# An antibody interface with leucyl/phenylalanyl-tRNA--protein transferase

The target, a bacterial leucyl/phenylalanyl-tRNA--protein transferase: MSVTPELLMQAYAAGVFPMAEHRDDPEIFWVDPRRRGIIPMSGLHISRSFAKRLKRDDYSVTMDQAFEAVIDACAQRRETWINQEIRTLFVELHRRGQAHSLEVWMEGELAGGIYGLSVGAAFCGESMFSRRRDGSKIALAWLMDVLRRAGVVLFDTQFLTDHLASMGGVEISRAAYRARLAEAVQGSADIAGTPLARSGQEVVQRSTQTS

The starting antibody Fv: VH: QVQLQESGPGLVAPSQSLSITCTVSGFSLRLSEINWVRQPPGKGLEWLGMIDYKNEKEYNSALKSRLSISKDNSKSQVFLKMNSLHTDDTARYYCARSYGIFFDYWGQGTTVTVSS VL: DIVLTQSPASLSASVGETVTITCRASGNVGIFLAWYQQKQGKSPQLLVYYASNLEDGVPSRFSGSGSGTQYSLKINSLQPDDFGSYYCQHNYSEVTFGGGTKLEIK

Predicted structure:
Amino acid sequence: MSVTPELLMQAYAAGVFPMAEHRDDPEIFWVDPRRRGIIPMSGLHISRSFAKRLKRDDYSVTMDQAFEAVIDACAQRRETWINQEIRTLFVELHRRGQAHSLEVWMEGELAGGIYGLSVGAAFCGESMFSRRRDGSKIALAWLMDVLRRAGVVLFDTQFLTDHLASMGGVEISRAAYRARLAEAVQGSADIAGTPLARSGQEVVQRSTQTS
Amino acid sequence: QVQLQESGPGLVAPSQSLSITCTVSGFSLRLSEINWVRQPPGKGLEWLGMIDYKNEKEYNSALKSRLSISKDNSKSQVFLKMNSLHTDDTARYYCARSYGIFFDYWGQGTTVTVSS
Amino acid sequence: DIVLTQSPASLSASVGETVTITCRASGNVGIFLAWYQQKQGKSPQLLVYYASNLEDGVPSRFSGSGSGTQYSLKINSLQPDDFGSYYCQHNYSEVTFGGGTKLEIK
């Protein structure tokens, strides 16, 4: 059975996603984890030192300007589950407006980024990378800010890593995830129509007011 | 070509244990989820359990105390064991592959009769 | 703990007729619903997945529909090869099959 963009969207709406064992493996397999990583929309953990980093003016952030560069940088990581078929599917979903990337630029170079898939009011954060110190952390903080304002209510990370846990990621049961996903997919979010924060100070300020 | 084939004992006495082997070919067992389903004569389908690519297992909650699923990736085999058999356990036993979350390929099934 | 109730339990129809089989879930199962056909003496075969998608090789006279708790399988222009049993199945929580619908050709 060939995986189409349409089938992939339906699978994500059911909480199922594809993986490959490494970038050169042409075969994909489907994953439906018993323990699911999420980041609560009410709060990334932003430490005082990271808040100071976010407020600096030595970086810029864009949305959807370099999707292929972001997914390719994620696929170049030593531990990746992004092969050529998965890349092709996500590039097409991006062209359709369903997949998005957020780019962090330092000194004119791509310093970090994150990409993911929008399914109703859920966002599935697929992968991120960092080429400069804090690149991925900045990307995630700015992405969470725009997603909340766009109407996203569920941020999926598939798995919980130590890195994500340090930023407020948690693990929930598959049953709990599916219940939240069923509600989220019936809603909508306007990611394309929601502007990025004007500055890192706005990101920090809104993150402290989410109670 | 995707194939699954069950083999089992045919006849088993009550209170004994049942062991069935599912042999697969045409796909990577290591990367797959395999489910077990049974069908008593003249009756409907009952899911028994599964084993996934991480060797994580789930079982029918009504039967879980009696069930064990394991696999051997090097032999392309999945094993179902059921303890403390009753005559009500008489059924045709199937293994099936999940693709996504639905069962796209099934074995032909093997009939197990539990009788004295 | 979600139960699937199929109706009717059995159905007789003539070649060329259109039939509809229903599956009611005791809770919302979303798109986590599939339909299987089992011909007598054979293994089940996947017909419909994600509530409405036809599996490859399934004739277009079959269609699945529904959402939430109410689902239907419709067979237009019945053929002699369509008789057998039909099962709905969800995978929203612990996998459960409906009780089945036996379709007999008059």

The site spans the target's N-terminus, a helix carrying L7 to A14, a strand with F29, W30 and V31, and the arginines R34, R174 and R178. Antibody residues are marked heavy or light, and all others belong to the target. Numbering runs sequentially along each chain.

Every structure and binding outcome here is computed, and none is measured. Each variant is built on and compared with the current lead, initially the starting design.

## The loop contacts and the W30 surface

The first variant is heavy R30N + light N53T. Heavy R30 forms a salt bridge with E21, and light N53 hydrogen-bonds to Q10. Predicted binding is much weaker, and both changes are dropped. The model cannot place the antibody reliably, so there are no new contacts to explain the loss.

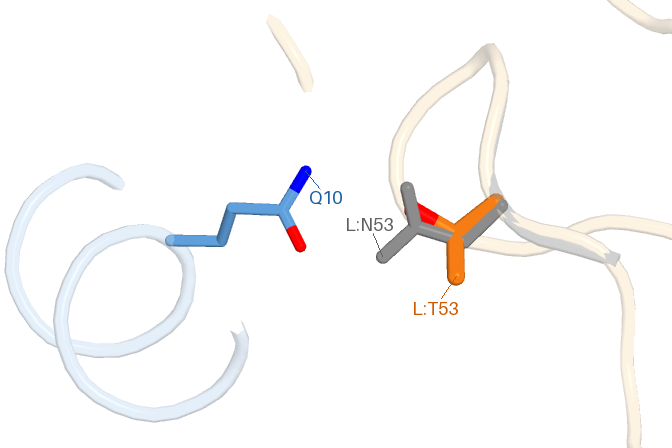
Light N53T near Q10, overlaid on the starting pose, with the old side chain gray, the new one orange and target residues blue. Each close-up shows one of several predicted models, with close polar atoms joined by dashes; a bond that most other predictions lack is treated as absent in the text.

Next comes light I31V + light Y92I. Light I31 lies against Q10, A13 and A14, while light Y92 makes a backbone hydrogen bond to R178. The pair is predicted to weaken binding and is set aside. The backbone bond survives, but the valine only grazes A14. Reduced helix coverage is a plausible cause, though the lost aromatic ring may also matter.

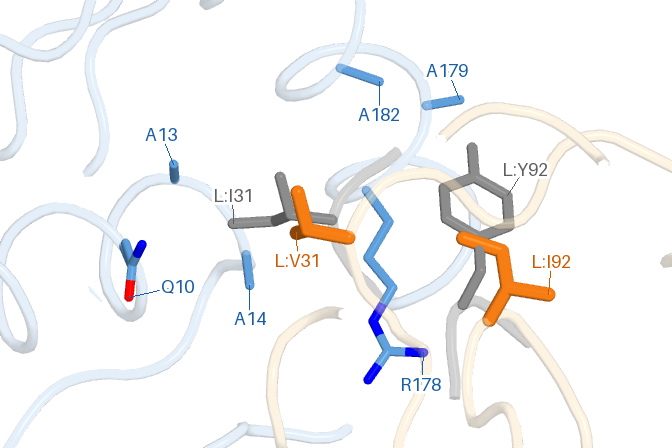
Light I31V + light Y92I among Q10, A13, A14, R178, A179 and A182.

Heavy Y99S replaces a CDR-H3 ring that rests against M1 and W30. Predicted binding is weaker, so the tyrosine stays. Serine hardly reaches either residue, and heavy Y53 loses F29. New polar contacts, including a salt bridge from heavy E33 to R34, apparently cannot make up for the missing nonpolar surface.

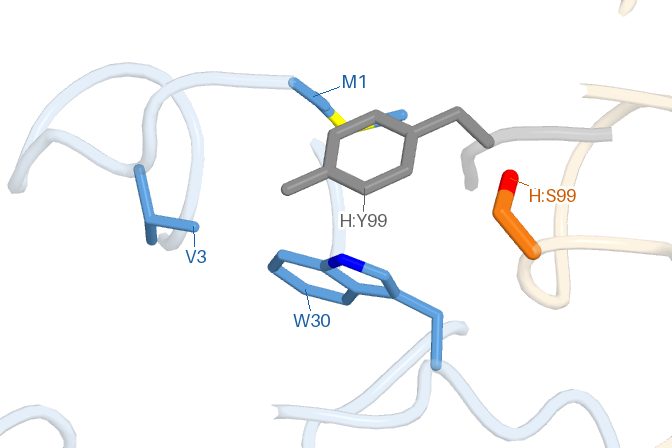
Heavy Y99S beside M1, V3 and W30.

Heavy Y99S + light S93Y combines that same removal with a change to a serine just within reach of R178. Again predicted binding is weaker, and neither is kept. The added tyrosine engages R178 no better, and heavy S99 only brushes W30. Fresh contacts from heavy Y53 and heavy K54 to F159 bring no rescue.

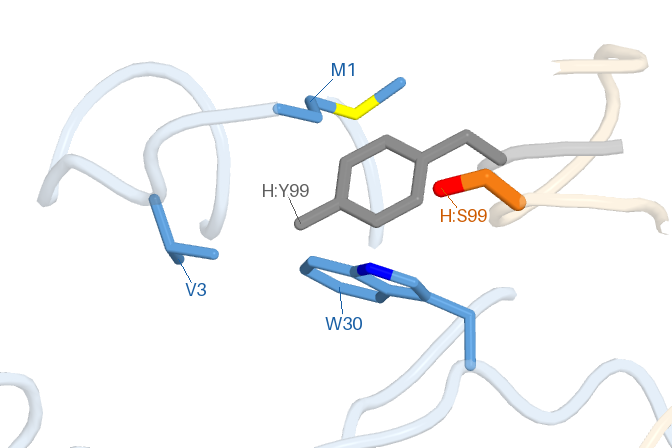
Heavy Y99S in the paired variant, with M1, V3 and W30.

## Around A14 and R178

Light F32Y adds a hydroxyl to a ring that sits against A14 and R178. This is predicted to strengthen binding greatly, and the variant becomes the current lead. Tyrosine keeps the packing and adds a hydrogen bond to the A14 backbone, although light I31 loses A13. Backbone carbonyls near a helix end often lack partners, which may explain why one hydroxyl is worth so much.

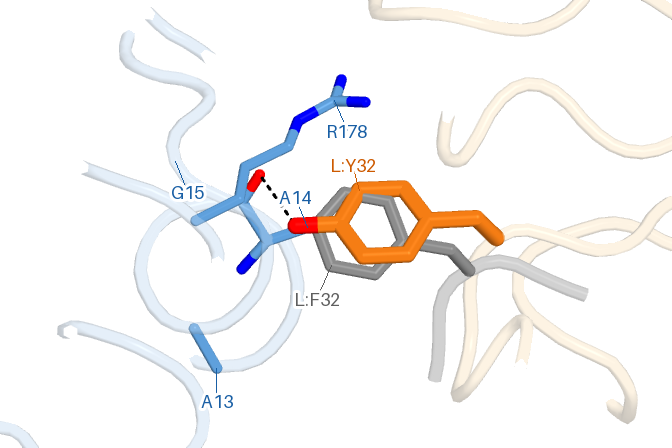
Light F32Y with A13, A14, G15 and R178.

In heavy F27N + light Y32E, the first change replaces a ring that skims E27, and the second replaces the tyrosine bonded to A14. Predicted binding is far weaker, and the lead stands. Heavy N27 gains a hydrogen bond to E27 and light E32 a salt bridge to R178, but the A14 backbone bond disappears. Light I31 and light Y50 also leave A14. Charge pairing seems a poor substitute for that fit, though the heavy change may share the blame.

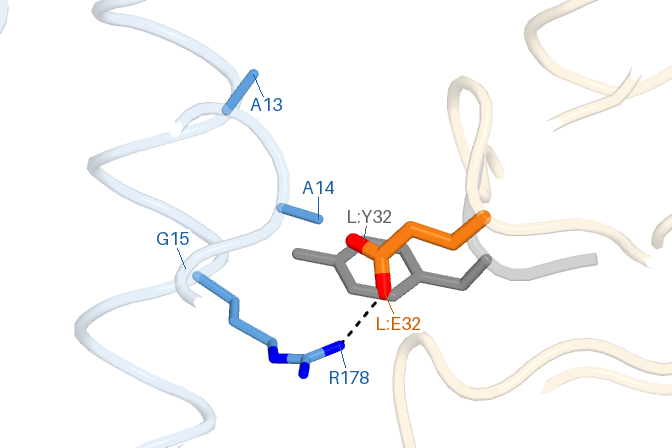
Light Y32E with A13, A14, G15 and R178.

Heavy G100A + light N91V alters a glycine in faint contact with V16 and W30, and an asparagine with a backbone hydrogen bond to R178. Predicted binding is stronger, and both changes enter the current lead. The alanine meets W30, and the valine preserves the backbone bond. Heavy Y99 also gains V3, and light I31 regains A13. Snugger nonpolar packing is a likely reason, but neither change is tested alone.

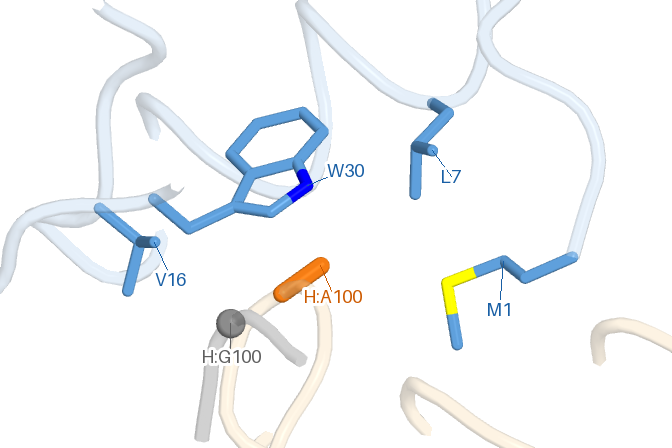
Heavy G100A among M1, L7, V16 and W30.

Light Y32F + light Y49W removes the hydroxyl bonded to A14 and enlarges a framework ring lying against M1 and L7. The combination is predicted to weaken binding and is discarded. Both rings keep their packing partners, but the A14 hydrogen bond goes, as do the bonds from light E55 and light D56 to the M1 backbone. This supports the hydroxyl's value, although tryptophan may also disturb the N-terminus.

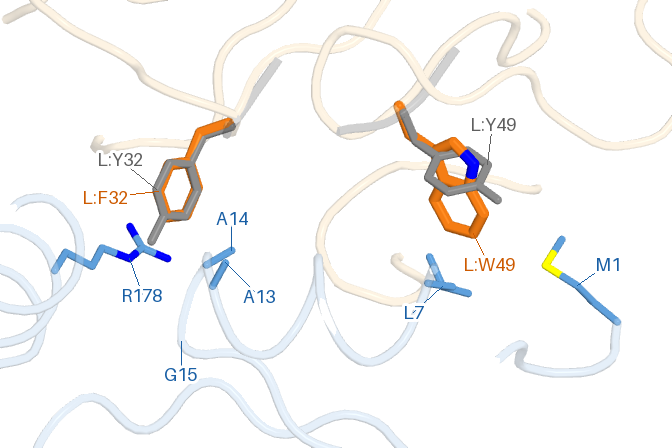
Light Y32F + light Y49W with M1, L7, A13, A14, G15 and R178.

## The heavy loops and the helix face

Heavy R30E + heavy K57P reverses the charge paired with E21 and replaces a lysine at the fringe of R34. Predicted binding is about the same, so the lead is retained. The glutamate now sits near the like-charged E21, and the proline remains marginal. The E21 salt bridge therefore looks dispensable, and its loss alone is unlikely to explain the first variant.

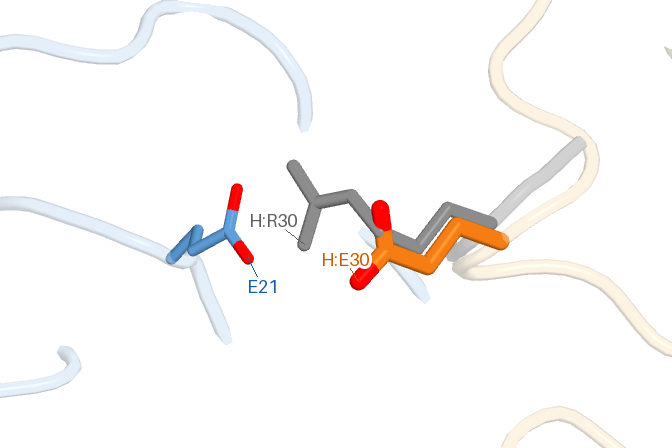
Heavy R30E beside E21.

Heavy K57T + heavy I101L changes that same fringe lysine and an isoleucine resting on V16. Predicted binding hardly moves, and neither is adopted. Threonine stays peripheral to R34 while leucine keeps the V16 contact, suggesting both positions have some latitude.

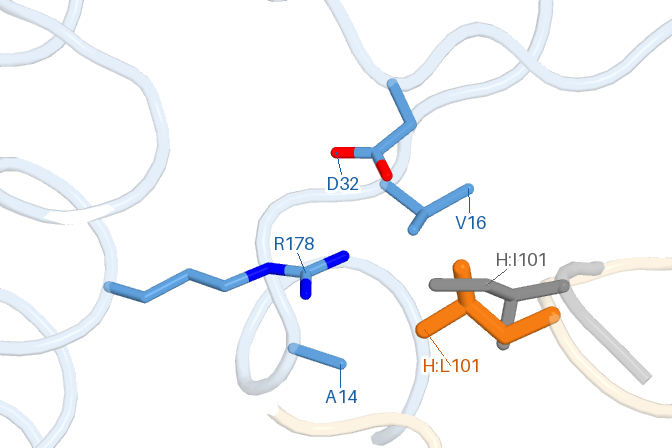
Heavy I101L in the paired variant, with A14, V16, D32 and R178.

Light Y50R replaces a ring spread across L7, Q10, A11 and A14. Predicted binding is much weaker, and the tyrosine remains. Arginine contacts and hydrogen-bonds to Q10 but gives up the other helix residues, and heavy E56 loses its salt bridge to R34. A flexible, charged side chain is probably a poor cover for this largely nonpolar face.

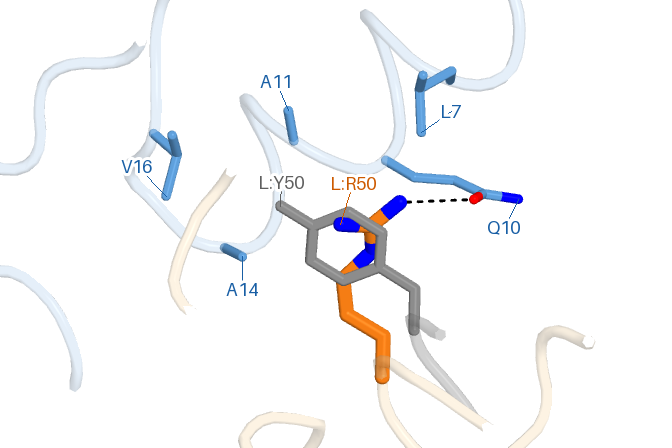
Light Y50R with L7, Q10, A11, A14 and V16.

Light S93T adds a methyl group to the serine on the outskirts of R178. Predicted binding is essentially unchanged, and the lead stays. Threonine is just as marginal, and neighbouring light Y92 gains contact with R178 to no evident benefit.

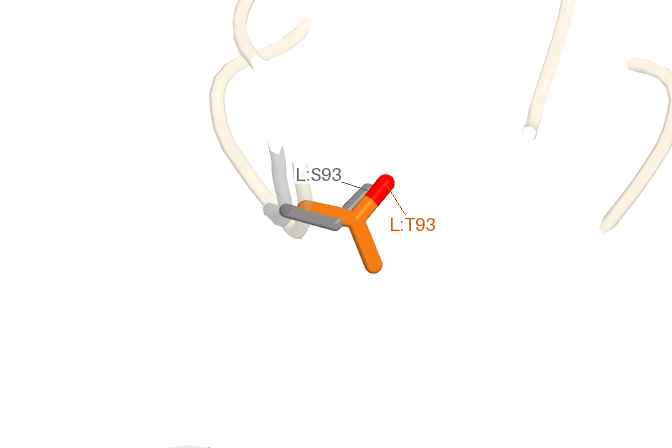
Light S93T, with no target residue near enough to be drawn.

## The arginine patch, the N-terminus and the V16 region

Heavy E58W + light D56M removes acidic groups from both chains. Heavy E58 forms salt bridges with R34 and R174, while light D56 hydrogen-bonds to M1 and S2. The variant is predicted to weaken binding and is not kept. Tryptophan still lies against R34 but cannot pair with its charge, and heavy D52 and heavy E56 lose their bridges to it too. Methionine scarcely reaches S2. Either disrupted polar network could be responsible.

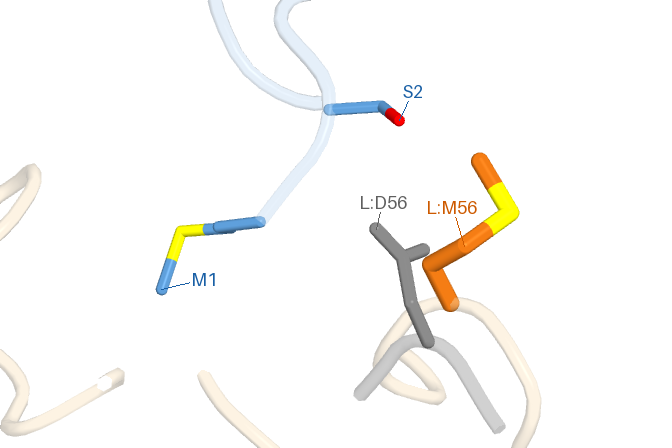
Light D56M beside M1 and S2.

Heavy I101L now appears alone, at the position touching V16. Predicted binding stays level, and isoleucine is retained. Leucine holds V16 and also reaches D32, but a nonpolar contact with a charged residue probably offers little.

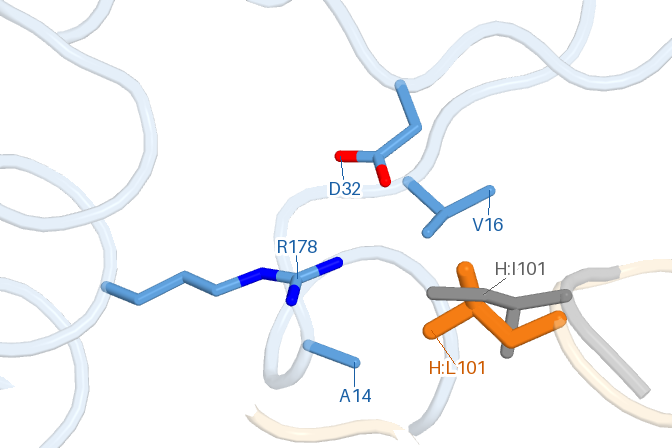
Heavy I101L alone, with A14, V16, D32 and R178.

Heavy D52P + light Y49N replaces an aspartate paired with R34 and the ring covering M1 and L7. Predicted binding is far weaker, and both are rejected. Proline makes no lasting target contact, and asparagine only brushes L7. Heavy E56 also loses R34 and heavy Y53 loses V31, while gaining a hydrogen bond to E21. Proline may distort CDR-H2, but the lost light-chain ring is another candidate.

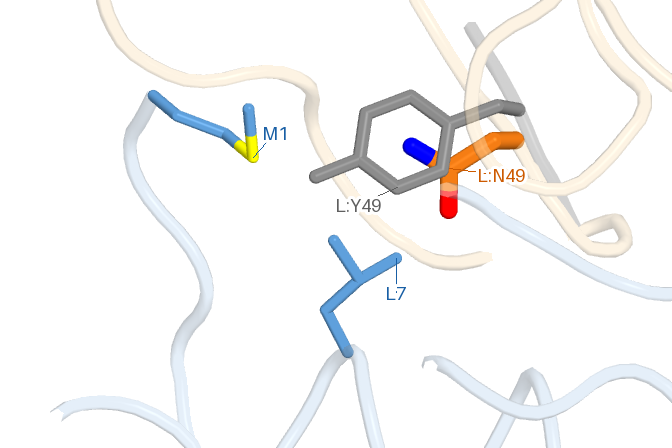
Light Y49N beside M1 and L7.

Heavy I101M + light N53Y changes the V16 contact and the asparagine hydrogen-bonded to Q10. The pair has no clear effect on predicted binding, and the lead holds. Methionine still meets V16, and tyrosine both bonds to and lies against Q10, though light D56 loses its M1 backbone bond. Each replacement seems to do its predecessor's job.

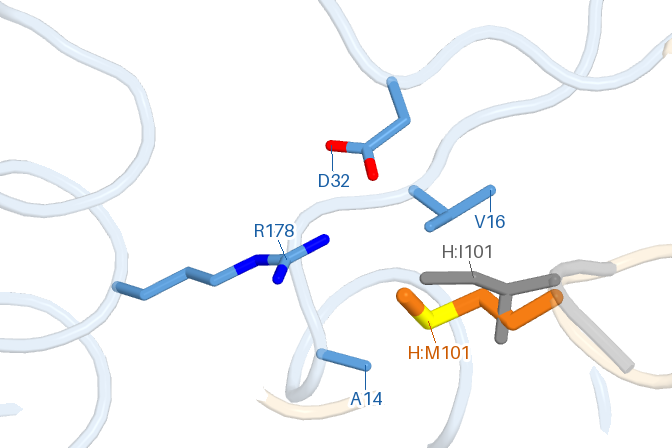
Heavy I101M with A14, V16, D32 and R178.

Heavy R30H + light Y32N replaces the arginine paired with E21 and the tyrosine spanning A14 and R178. Predicted binding is weaker, and neither carries forward. Histidine hydrogen-bonds to E21. Asparagine touches A14 but loses the backbone bond and R178, while light I31 slips off A13 and A14. Since heavy position 30 tolerates even charge reversal, the lost tyrosine is the likelier cause.

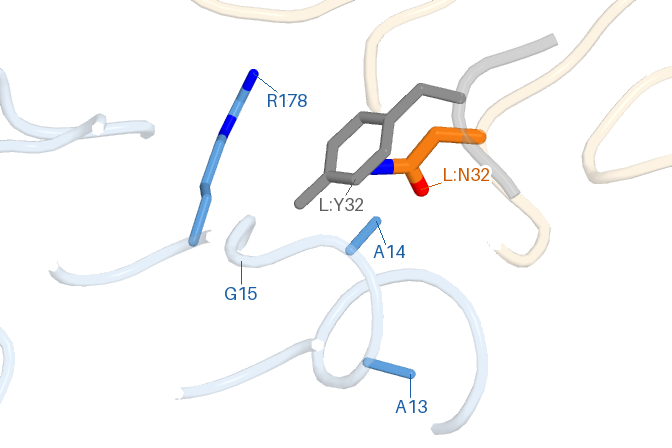
Light Y32N with A13, A14, G15 and R178.

## The whole interface

The best design overall carries light F32Y + heavy G100A + light N91V. Its interface is modelled with confidence, and its predicted binding is far stronger than that of the starting design.

Its sequence: VH: QVQLQESGPGLVAPSQSLSITCTVSGFSLRLSEINWVRQPPGKGLEWLGMIDYKNEKEYNSALKSRLSISKDNSKSQVFLKMNSLHTDDTARYYCARSYAIFFDYWGQGTTVTVSS VL: DIVLTQSPASLSASVGETVTITCRASGNVGIYLAWYQQKQGKSPQLLVYYASNLEDGVPSRFSGSGSGTQYSLKINSLQPDDFGSYYCQHVYSEVTFGGGTKLEIK

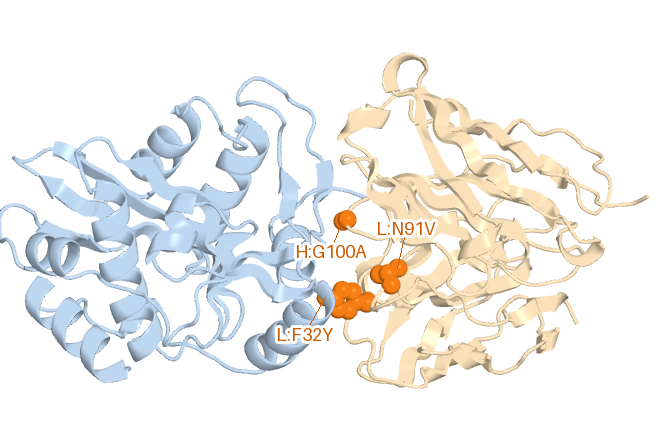
The final complex, with the target pale blue, the antibody pale orange and the changed side chains as orange spheres.

The predictions favor aromatic coverage of the target's nonpolar surfaces. The clearest preferences, each backed by a single change, are for tyrosine at light 32, bonding to the A14 backbone, at light 50 across the helix, and at heavy 99 against M1 and W30. Heavy A100 beside W30 and light V91 by R178 are favored as a pair.

Evidence from paired changes also supports keeping light I31 and light Y49 along the helix and N-terminus, and light D56 at M1 and S2. The same goes for the acidic cluster of heavy D52, heavy E56 and heavy E58 facing R34, with the last also reaching R174. Heavy 30, heavy 57 and light 93 look more forgiving, and heavy 101 accepts several medium-sized hydrophobic side chains.

The predictions argue against trading the key rings for small polar or charged residues, even when the trade brings a new hydrogen bond or salt bridge. The largest predicted gain comes from adding a hydrogen bond while keeping the packing intact.